# Antibody variants against a cold-shock domain

The target is a cold-shock DNA-binding domain protein from Alphaproteobacteria.

Target sequence: MKLETNRMSQGTVKWFNTQKGYGFIDPDDSGNDVFVHITAVQNSGLNGLNEGQKVTYELEEQRNGKMAAVNLEVVE

Starting antibody Fv, numbered sequentially along each chain: VH: EVQLVESGGGLVQPGGSLRLSCAASGFTFDWHDMNWVRQAPGKGLEWVSWINFADGIAYYADSVKGRFTISRDNAKNSLSLQMNSLRDEDTAVYYCAREIVGTRYGTIDVWGQGTTVTVSS VL: DIQMTQSPSSVSASVGDRVTITCRASQGISNGLAWYQQKPGKAPKFLIYAASSLQSGVPSRFSGSGSGTDFTLTISSLQPEDFATYYCLQDKNFPLTFGGGTKVEIK

Folding the sequences together gives this model.
Amino acid sequence: MKLETNRMSQGTVKWFNTQKGYGFIDPDDSGNDVFVHITAVQNSGLNGLNEGQKVTYELEEQRNGKMAAVNLEVVE
Amino acid sequence: EVQLVESGGGLVQPGGSLRLSCAASGFTFDWHDMNWVRQAPGKGLEWVSWINFADGIAYYADSVKGRFTISRDNAKNSLSLQMNSLRDEDTAVYYCAREIVGTRYGTIDVWGQGTTVTVSS
Amino acid sequence: DIQMTQSPSSVSASVGDRVTITCRASQGISNGLAWYQQKPGKAPKFLIYAASSLQSGVPSRFSGSGSGTDFTLTISSLQPEDFATYYCLQDKNFPLTFGGGTKVEIK
């Protein structure tokens, strides 16, 4: 039995501001912009994100019920 | 209705301390970066400090670094400014100021009415 | 730090006049500039963001222009309620920095 078990989301970096320590991703699925924290970017092995980069990510629920991007990979 | 209400201003001697508070209502406080901005009598606006909503990264104007500490309590919808080692030049109206959500820049869109701090011998 | 030079420091004008206020940044700030109006004893009021975008509810006689280092606020036909002090704010980089203000007075 071989199953792909991850549901990865995909989107385009709207902006990322290293002074603020966060940014937003415009999801491919026509949803609300997705928050991404600099710590999640660094934990994904990335130095930062640039406007226009296509990324895959997972959604993680925050304490306030909002979703944030984690486990990011740059696609192109 | 969106509101920011500052409190904690007053008269203090040089070298003294004050803690300013800002109560936020009418919006989702814990998604907004926040600022303090001050205005000395008869003078222009001066940015004092900023704090992000996520993990408390903060920046300060050089004139207040080491003396002022910005903090927030998202559960209580409150912003604070601890002011230590106060000087005559810290005399001003202090405004709590909200940053707009979802922009790359630090645009301030909502201001409180201010609280007055007077530092006088 | 980015210094904002705002000019003129004051303007005497009549109702109906066109008023132009400028801000110059010491470094390029792209469109990271906002404009505020302040009346005596009141908090500043947000007018324009991203150099040229009017905030909702701001009268269309207000307009902003510029990019990079040179920015302009124009009031196309001054009204009695427009006598106030105007400030630009560089909001691209920390520390955030205001211009020195322009007081628009009755002539």

All structures and outcomes here are computed predictions, not measurements, and real binding may differ.

## The VH loops

Problem 1. VH Asp33 rests against target Tyr22 and hydrogen-bonds to it. What does D33E do?

Solution. It ranks lower than the starting design, which remains the incumbent. No reliable binding arrangement emerges, but the extra methylene plausibly pushes the carboxylate out of position.

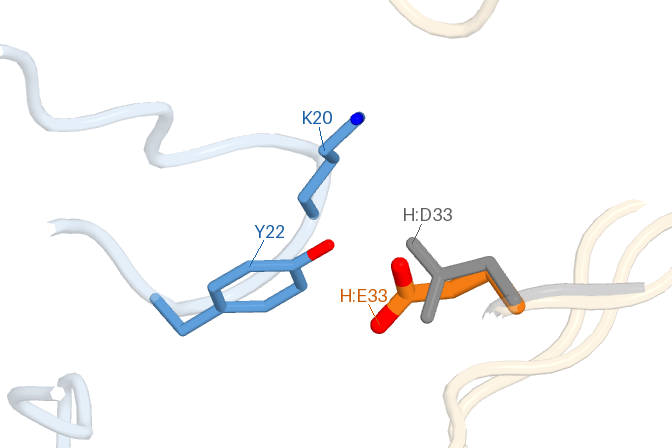
VH D33E overlaid on the incumbent's pose, with the old side chain gray, the new one orange, and target Lys20 and Tyr22 blue. Only one of the repeated predictions is pictured each time, with dashes for its possible hydrogen bonds; only those that persist from model to model count as bonds in the text.

Problem 2. VH D33G/A54T/D55R replaces Asp33 again, along with Ala54, which grazes target Phe35 and His37, and Asp55, which contacts and hydrogen-bonds to His37. How does it fare?

Solution. Predicted binding is weaker, and the complex is uncertain. Losing both carboxylates may matter, but no single mutation can be blamed.

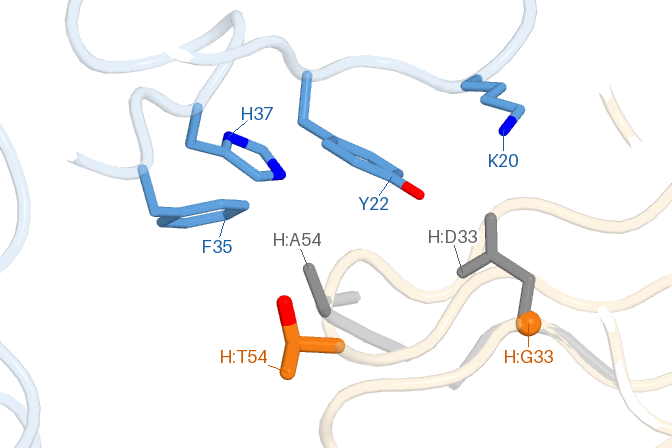
VH D33G/A54T overlaid on the incumbent's pose, with target Lys20, Tyr22, Phe35 and His37.

Problem 3. VH Asp30 lightly brushes target Asn64. Does D30S matter?

Solution. It is predicted to be tolerated, without displacing the incumbent. Serine brushes Asn64 too, suggesting that the charge contributes little here.

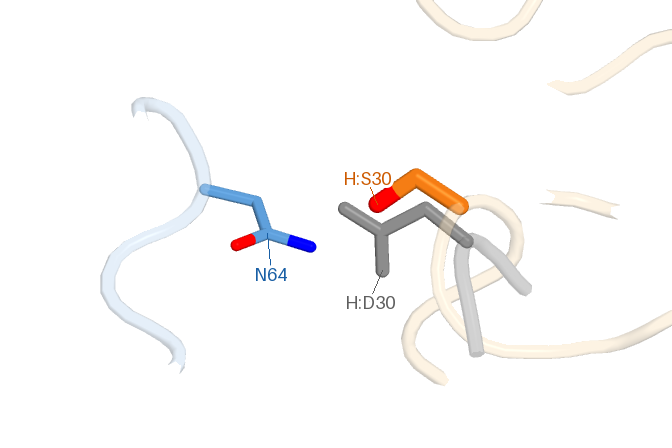
VH D30S beside target Asn64.

Problem 4. VH Trp50 leans on target Lys20, and the VH Gly102 backbone hydrogen-bonds to target Trp15. What follows from W50N/G102V?

Solution. The pair ranks worse and cannot be placed reliably. Asparagine may cover Lys20 poorly, or valine may distort the loop.

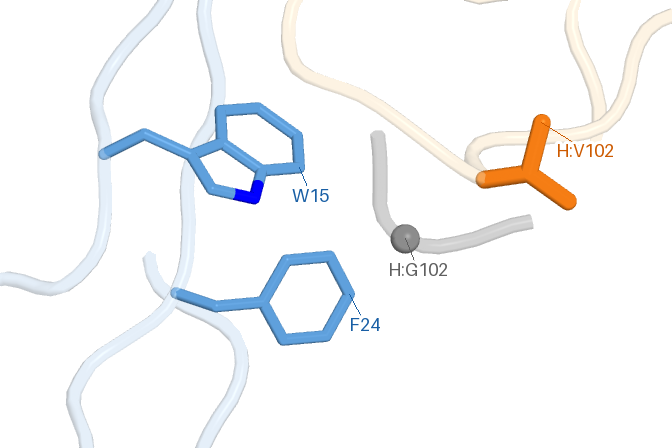
VH G102V with target Trp15 and Phe24.

Problem 5. VH D30L/D55Y replaces the aspartates that brush target Asn64 and bond to target His37. What is the effect?

Solution. It is predicted to be damaging. Losing the His37 bond is a possible cause, though the structure is too uncertain to tell.

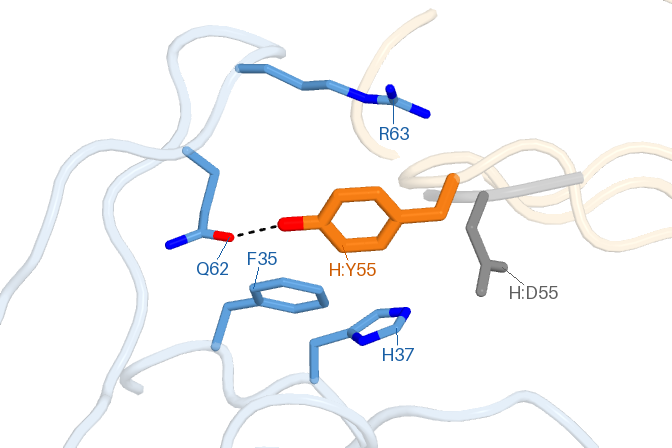
VH D55Y with target Phe35, His37, Gln62 and Arg63.

Problem 6. VH Trp50 lies against target Lys20, whose backbone hydrogen-bonds to VH Asn52. How does W50Y/N52S compare?

Solution. It ranks about level and is not kept. Tyr50 still covers Lys20, Ser52 only skims Lys20 and target Tyr22, and VH Thr103 loses its backbone bond to Lys20. An aromatic ring paired with a small polar residue apparently suffices.

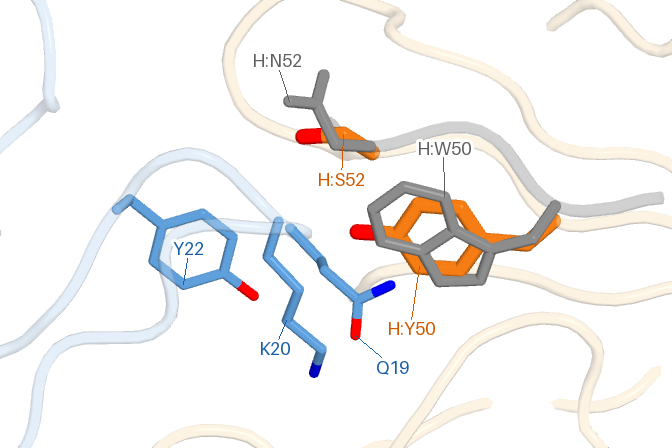
VH W50Y/N52S with target Gln19, Lys20 and Tyr22.

Problem 7. VH N52Y/I57L changes that same asparagine and Ile57, which grazes target Gln19, Lys20 and Gly21. What happens?

Solution. The variant ranks lower, with no dependable geometry. Tyrosine may be too bulky so near the target backbone, although leucine could also contribute.

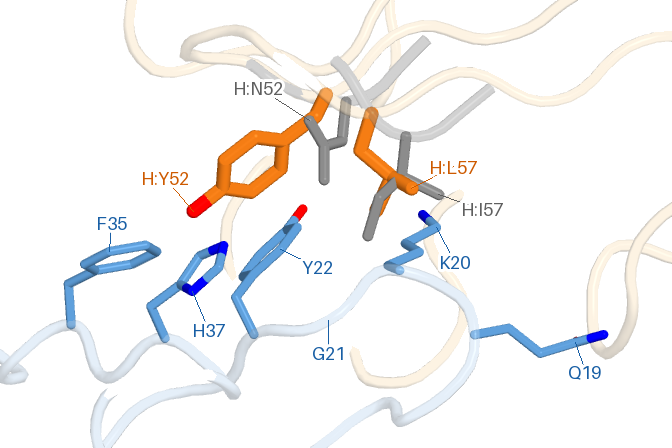
VH N52Y/I57L with target Gln19, Lys20, Gly21, Tyr22, Phe35 and His37.

## CDR-L3 and CDR-H3 around target Gln19

Problem 8. VL Phe94 sits against target Gln19. What does F94L do?

Solution. It is predicted to boost binding and becomes the incumbent. Leu94 keeps the contact and adds a backbone hydrogen bond to Gln19. VH Ala54 settles against target Phe35, and VH Arg104 bonds to the target Lys14 backbone. However, VH Tyr59 loses its bond to Gln19, and VH Thr103 and Tyr105 lose theirs to target Lys20, so the contacts offer no clear explanation.

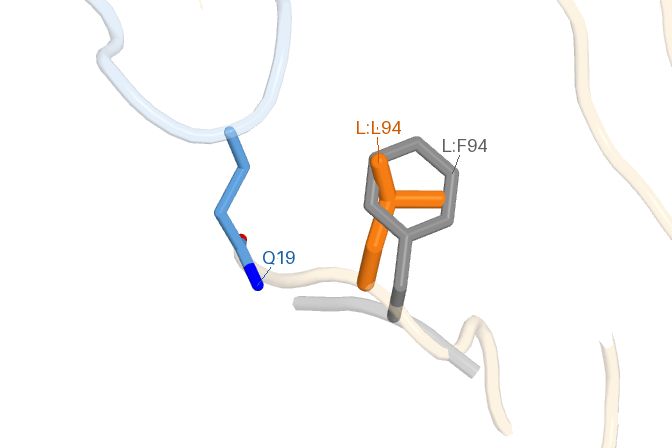
VL F94L beside target Gln19.

Problem 9. VH Ala54 touches target Phe35, VH Arg104 engages target Lys14, Trp15, Asn17 and Glu51, and VL Leu94 holds target Gln19. How does VH A54V/R104K with VL L94F fare?

Solution. It ranks higher, and all three mutations carry forward. Val54 reaches both Phe35 and target His37, Lys104 gives up only the Lys14 bond, and Phe94 touches Gln19 without bonding. The bonds lost in round 8 return, while VH Asp33 loses a salt bridge to target Lys20 and VH Asp55 fits less closely against His37. Valine's larger nonpolar surface may help, but its effect is not isolated.

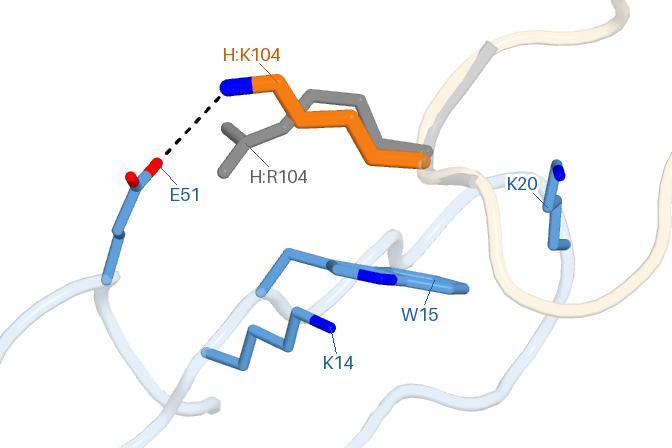
VH R104K with target Lys14, Trp15, Lys20 and Glu51.

Problem 10. VH Asp30 now forms a salt bridge with target Lys66, and VL Phe94 touches target Gln19. What comes of VH D30P with VL F94Y?

Solution. Predicted binding is about the same, so the incumbent stays. Pro30 has no lasting contact, while Tyr94 lies against Gln19 and hydrogen-bonds to it and to target Lys20. Lys20 regains its bridge to VH Asp33 but loses its bond to VH Thr103. Gains and losses may cancel.

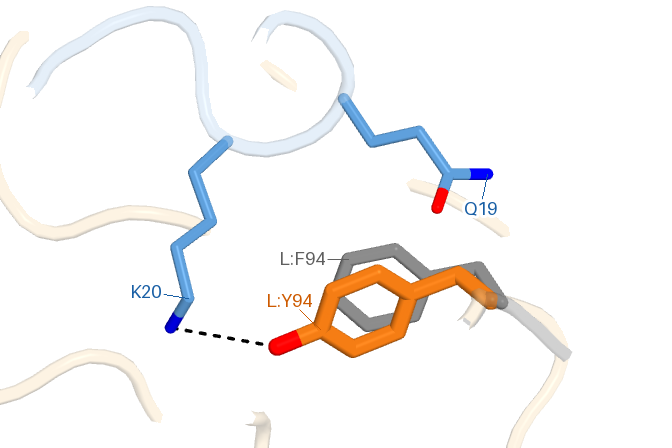
VL F94Y with target Gln19 and Lys20.

Problem 11. The VH Tyr105 backbone bonds to target Lys20, and VL Phe94 rests on target Gln19. What about VH Y105E with VL F94Q?

Solution. The pair is predicted to be tolerated but is not adopted. Glu105 keeps the bond, Gln94 trades packing for a backbone bond to Gln19, and VH Asp33 bridges to Lys20. Backbone contacts probably leave some freedom in side-chain choice.

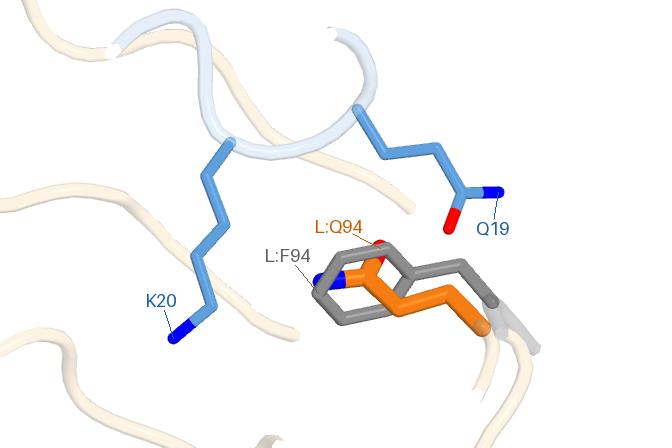
VL F94Q with target Gln19 and Lys20.

Problem 12. VH Lys104 engages target Trp15, Asn17 and Glu51, while VH Gly106 has no consistent target partner. How does K104R/G106Y rank?

Solution. It ranks better and becomes the incumbent. Arg104 keeps those contacts, and Tyr106 hydrogen-bonds to target Asn17 and Gln19 while lying against target Lys20, which regains its bridge to VH Asp33. Tyrosine's ring and hydroxyl seem suited to this patch, though either mutation may contribute.

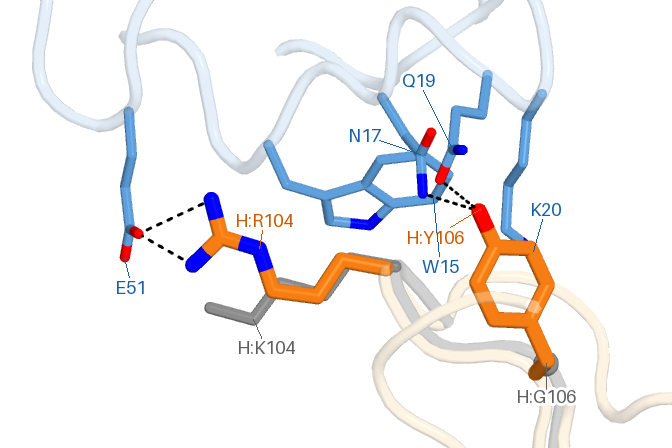
VH K104R/G106Y with target Trp15, Asn17, Gln19, Lys20 and Glu51.

## CDR-H2 and the target's aromatic strands

Problem 13. VH Asp55 hydrogen-bonds to target His37. What does D55Q do?

Solution. Predicted binding is far weaker. Gln55 finds no stable partner, VH Asp33 leaves target Tyr22, and VH Val54 leaves target Phe35. VH Asp30, Trp31 and Trp50 pick up target Arg63, Asn64 and Gln19, respectively. The short carboxylate probably helps keep the interface aligned.

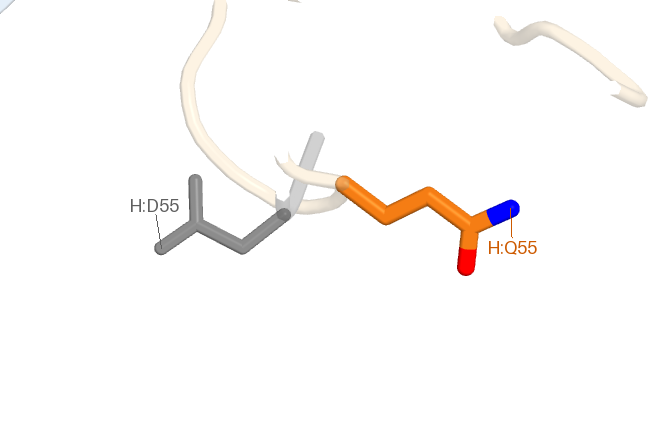
VH D55Q, with the old binder overlaid on the new pose and no target residue near enough to draw.

Problem 14. VH Asn52 hydrogen-bonds to the target Lys20 backbone. How does N52A compare?

Solution. It ranks far lower. Alanine cannot make that bond and only grazes Lys20. Serine also lacks the bond in round 6 yet is tolerated, so polarity or the surrounding sequence may matter too.

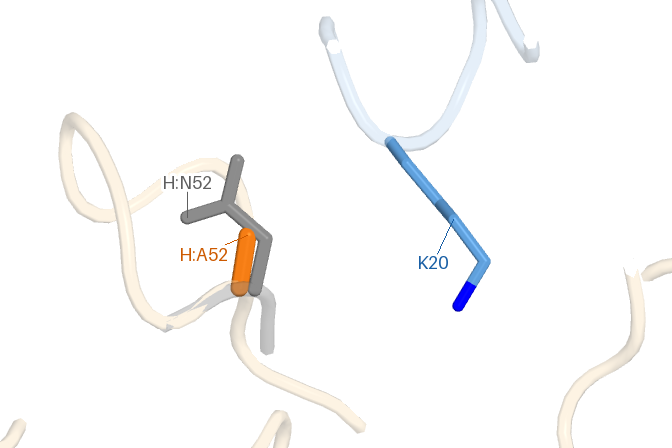
VH N52A beside target Lys20.

Problem 15. VH Phe53 nestles against target Tyr22 and Phe35. What is the effect of F53R?

Solution. It is predicted to diminish binding sharply. Arg53 still touches both rings, but VH Trp31 loses contact with Phe35. A flexible, charged side chain likely substitutes poorly in this aromatic cluster.

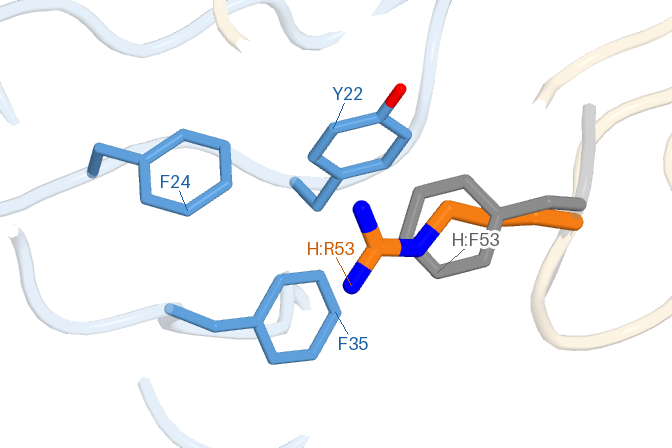
VH F53R with target Tyr22, Phe24 and Phe35.

Problem 16. VH Val54 contacts target Phe35 and His37. How does V54Y fare?

Solution. It is predicted to be advantageous and is kept. Tyr54 retains both contacts and hydrogen-bonds to target Gln62, while VH Asp55 again fits against His37. The ring probably complements the aromatic surface while bringing a hydroxyl to its polar edge.

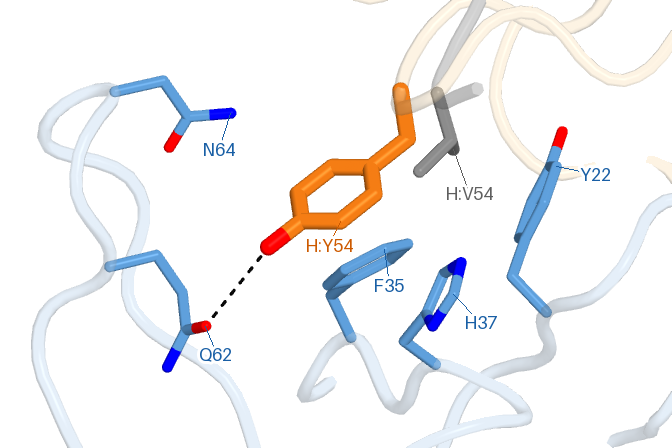
VH V54Y with target Tyr22, Phe35, His37, Gln62 and Asn64.

Problem 17. VH Tyr54 and Asp55 together engage target Phe35, His37 and Gln62, while VH Arg104 meets target Lys14, Trp15, Asn17 and Glu51. What follows from Y54G/D55Y/R104P?

Solution. It ranks far worse, with no trustworthy placement. Glycine removes a ring, tyrosine replaces a carboxylate, and proline lacks both positive charge and a backbone NH; any of these could be responsible.

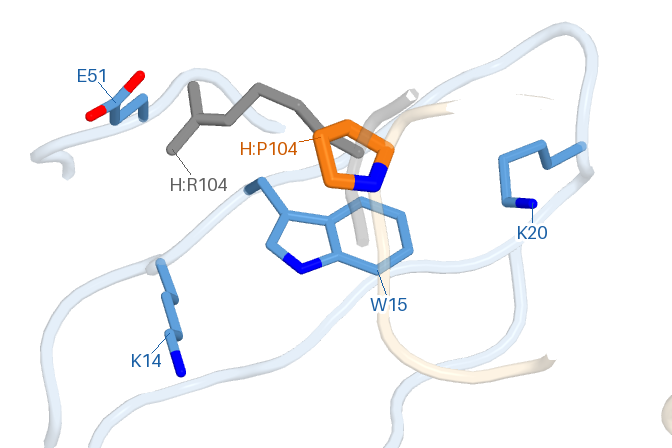
VH R104P with target Lys14, Trp15, Lys20 and Glu51.

## The whole interface

The best design is the incumbent from round 16. It differs from the start by VH A54Y/G106Y and ranks far higher.

Final sequence: VH: EVQLVESGGGLVQPGGSLRLSCAASGFTFDWHDMNWVRQAPGKGLEWVSWINFYDGIAYYADSVKGRFTISRDNAKNSLSLQMNSLRDEDTAVYYCAREIVGTRYYTIDVWGQGTTVTVSS VL: DIQMTQSPSSVSASVGDRVTITCRASQGISNGLAWYQQKPGKAPKFLIYAASSLQSGVPSRFSGSGSGTDFTLTISSLQPEDFATYYCLQDKNFPLTFGGGTKVEIK

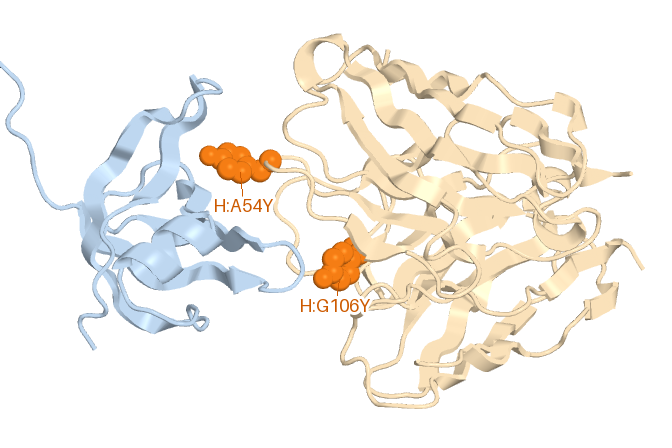
The final complex, with the target pale blue, the binder pale orange and VH A54Y/G106Y as orange spheres.

The predictions favor aromatic side chains on the target's aromatic strands: VH Trp31, Phe53 and Tyr54 together cover target Tyr22, Phe24, Phe35 and His37. Short polar residues are preferred alongside them, with VH Asp33 bonding to Tyr22, Asp55 to His37, and Asn52 to the target Lys20 backbone.

Around Lys20, they favor negative charge from VH Asp33 and Glu99 and rings at VH 50 and 106, with Tyr106 also bonding to target Asn17 and Gln19. A long, positive side chain at VH 104 suits target Trp15 and Glu51. VH 30, VH 105 and VL 94 appear more permissive.

The clearest things to avoid in VH are alanine at 52, arginine at 53 and glutamine at 55, followed by a longer acid at 33.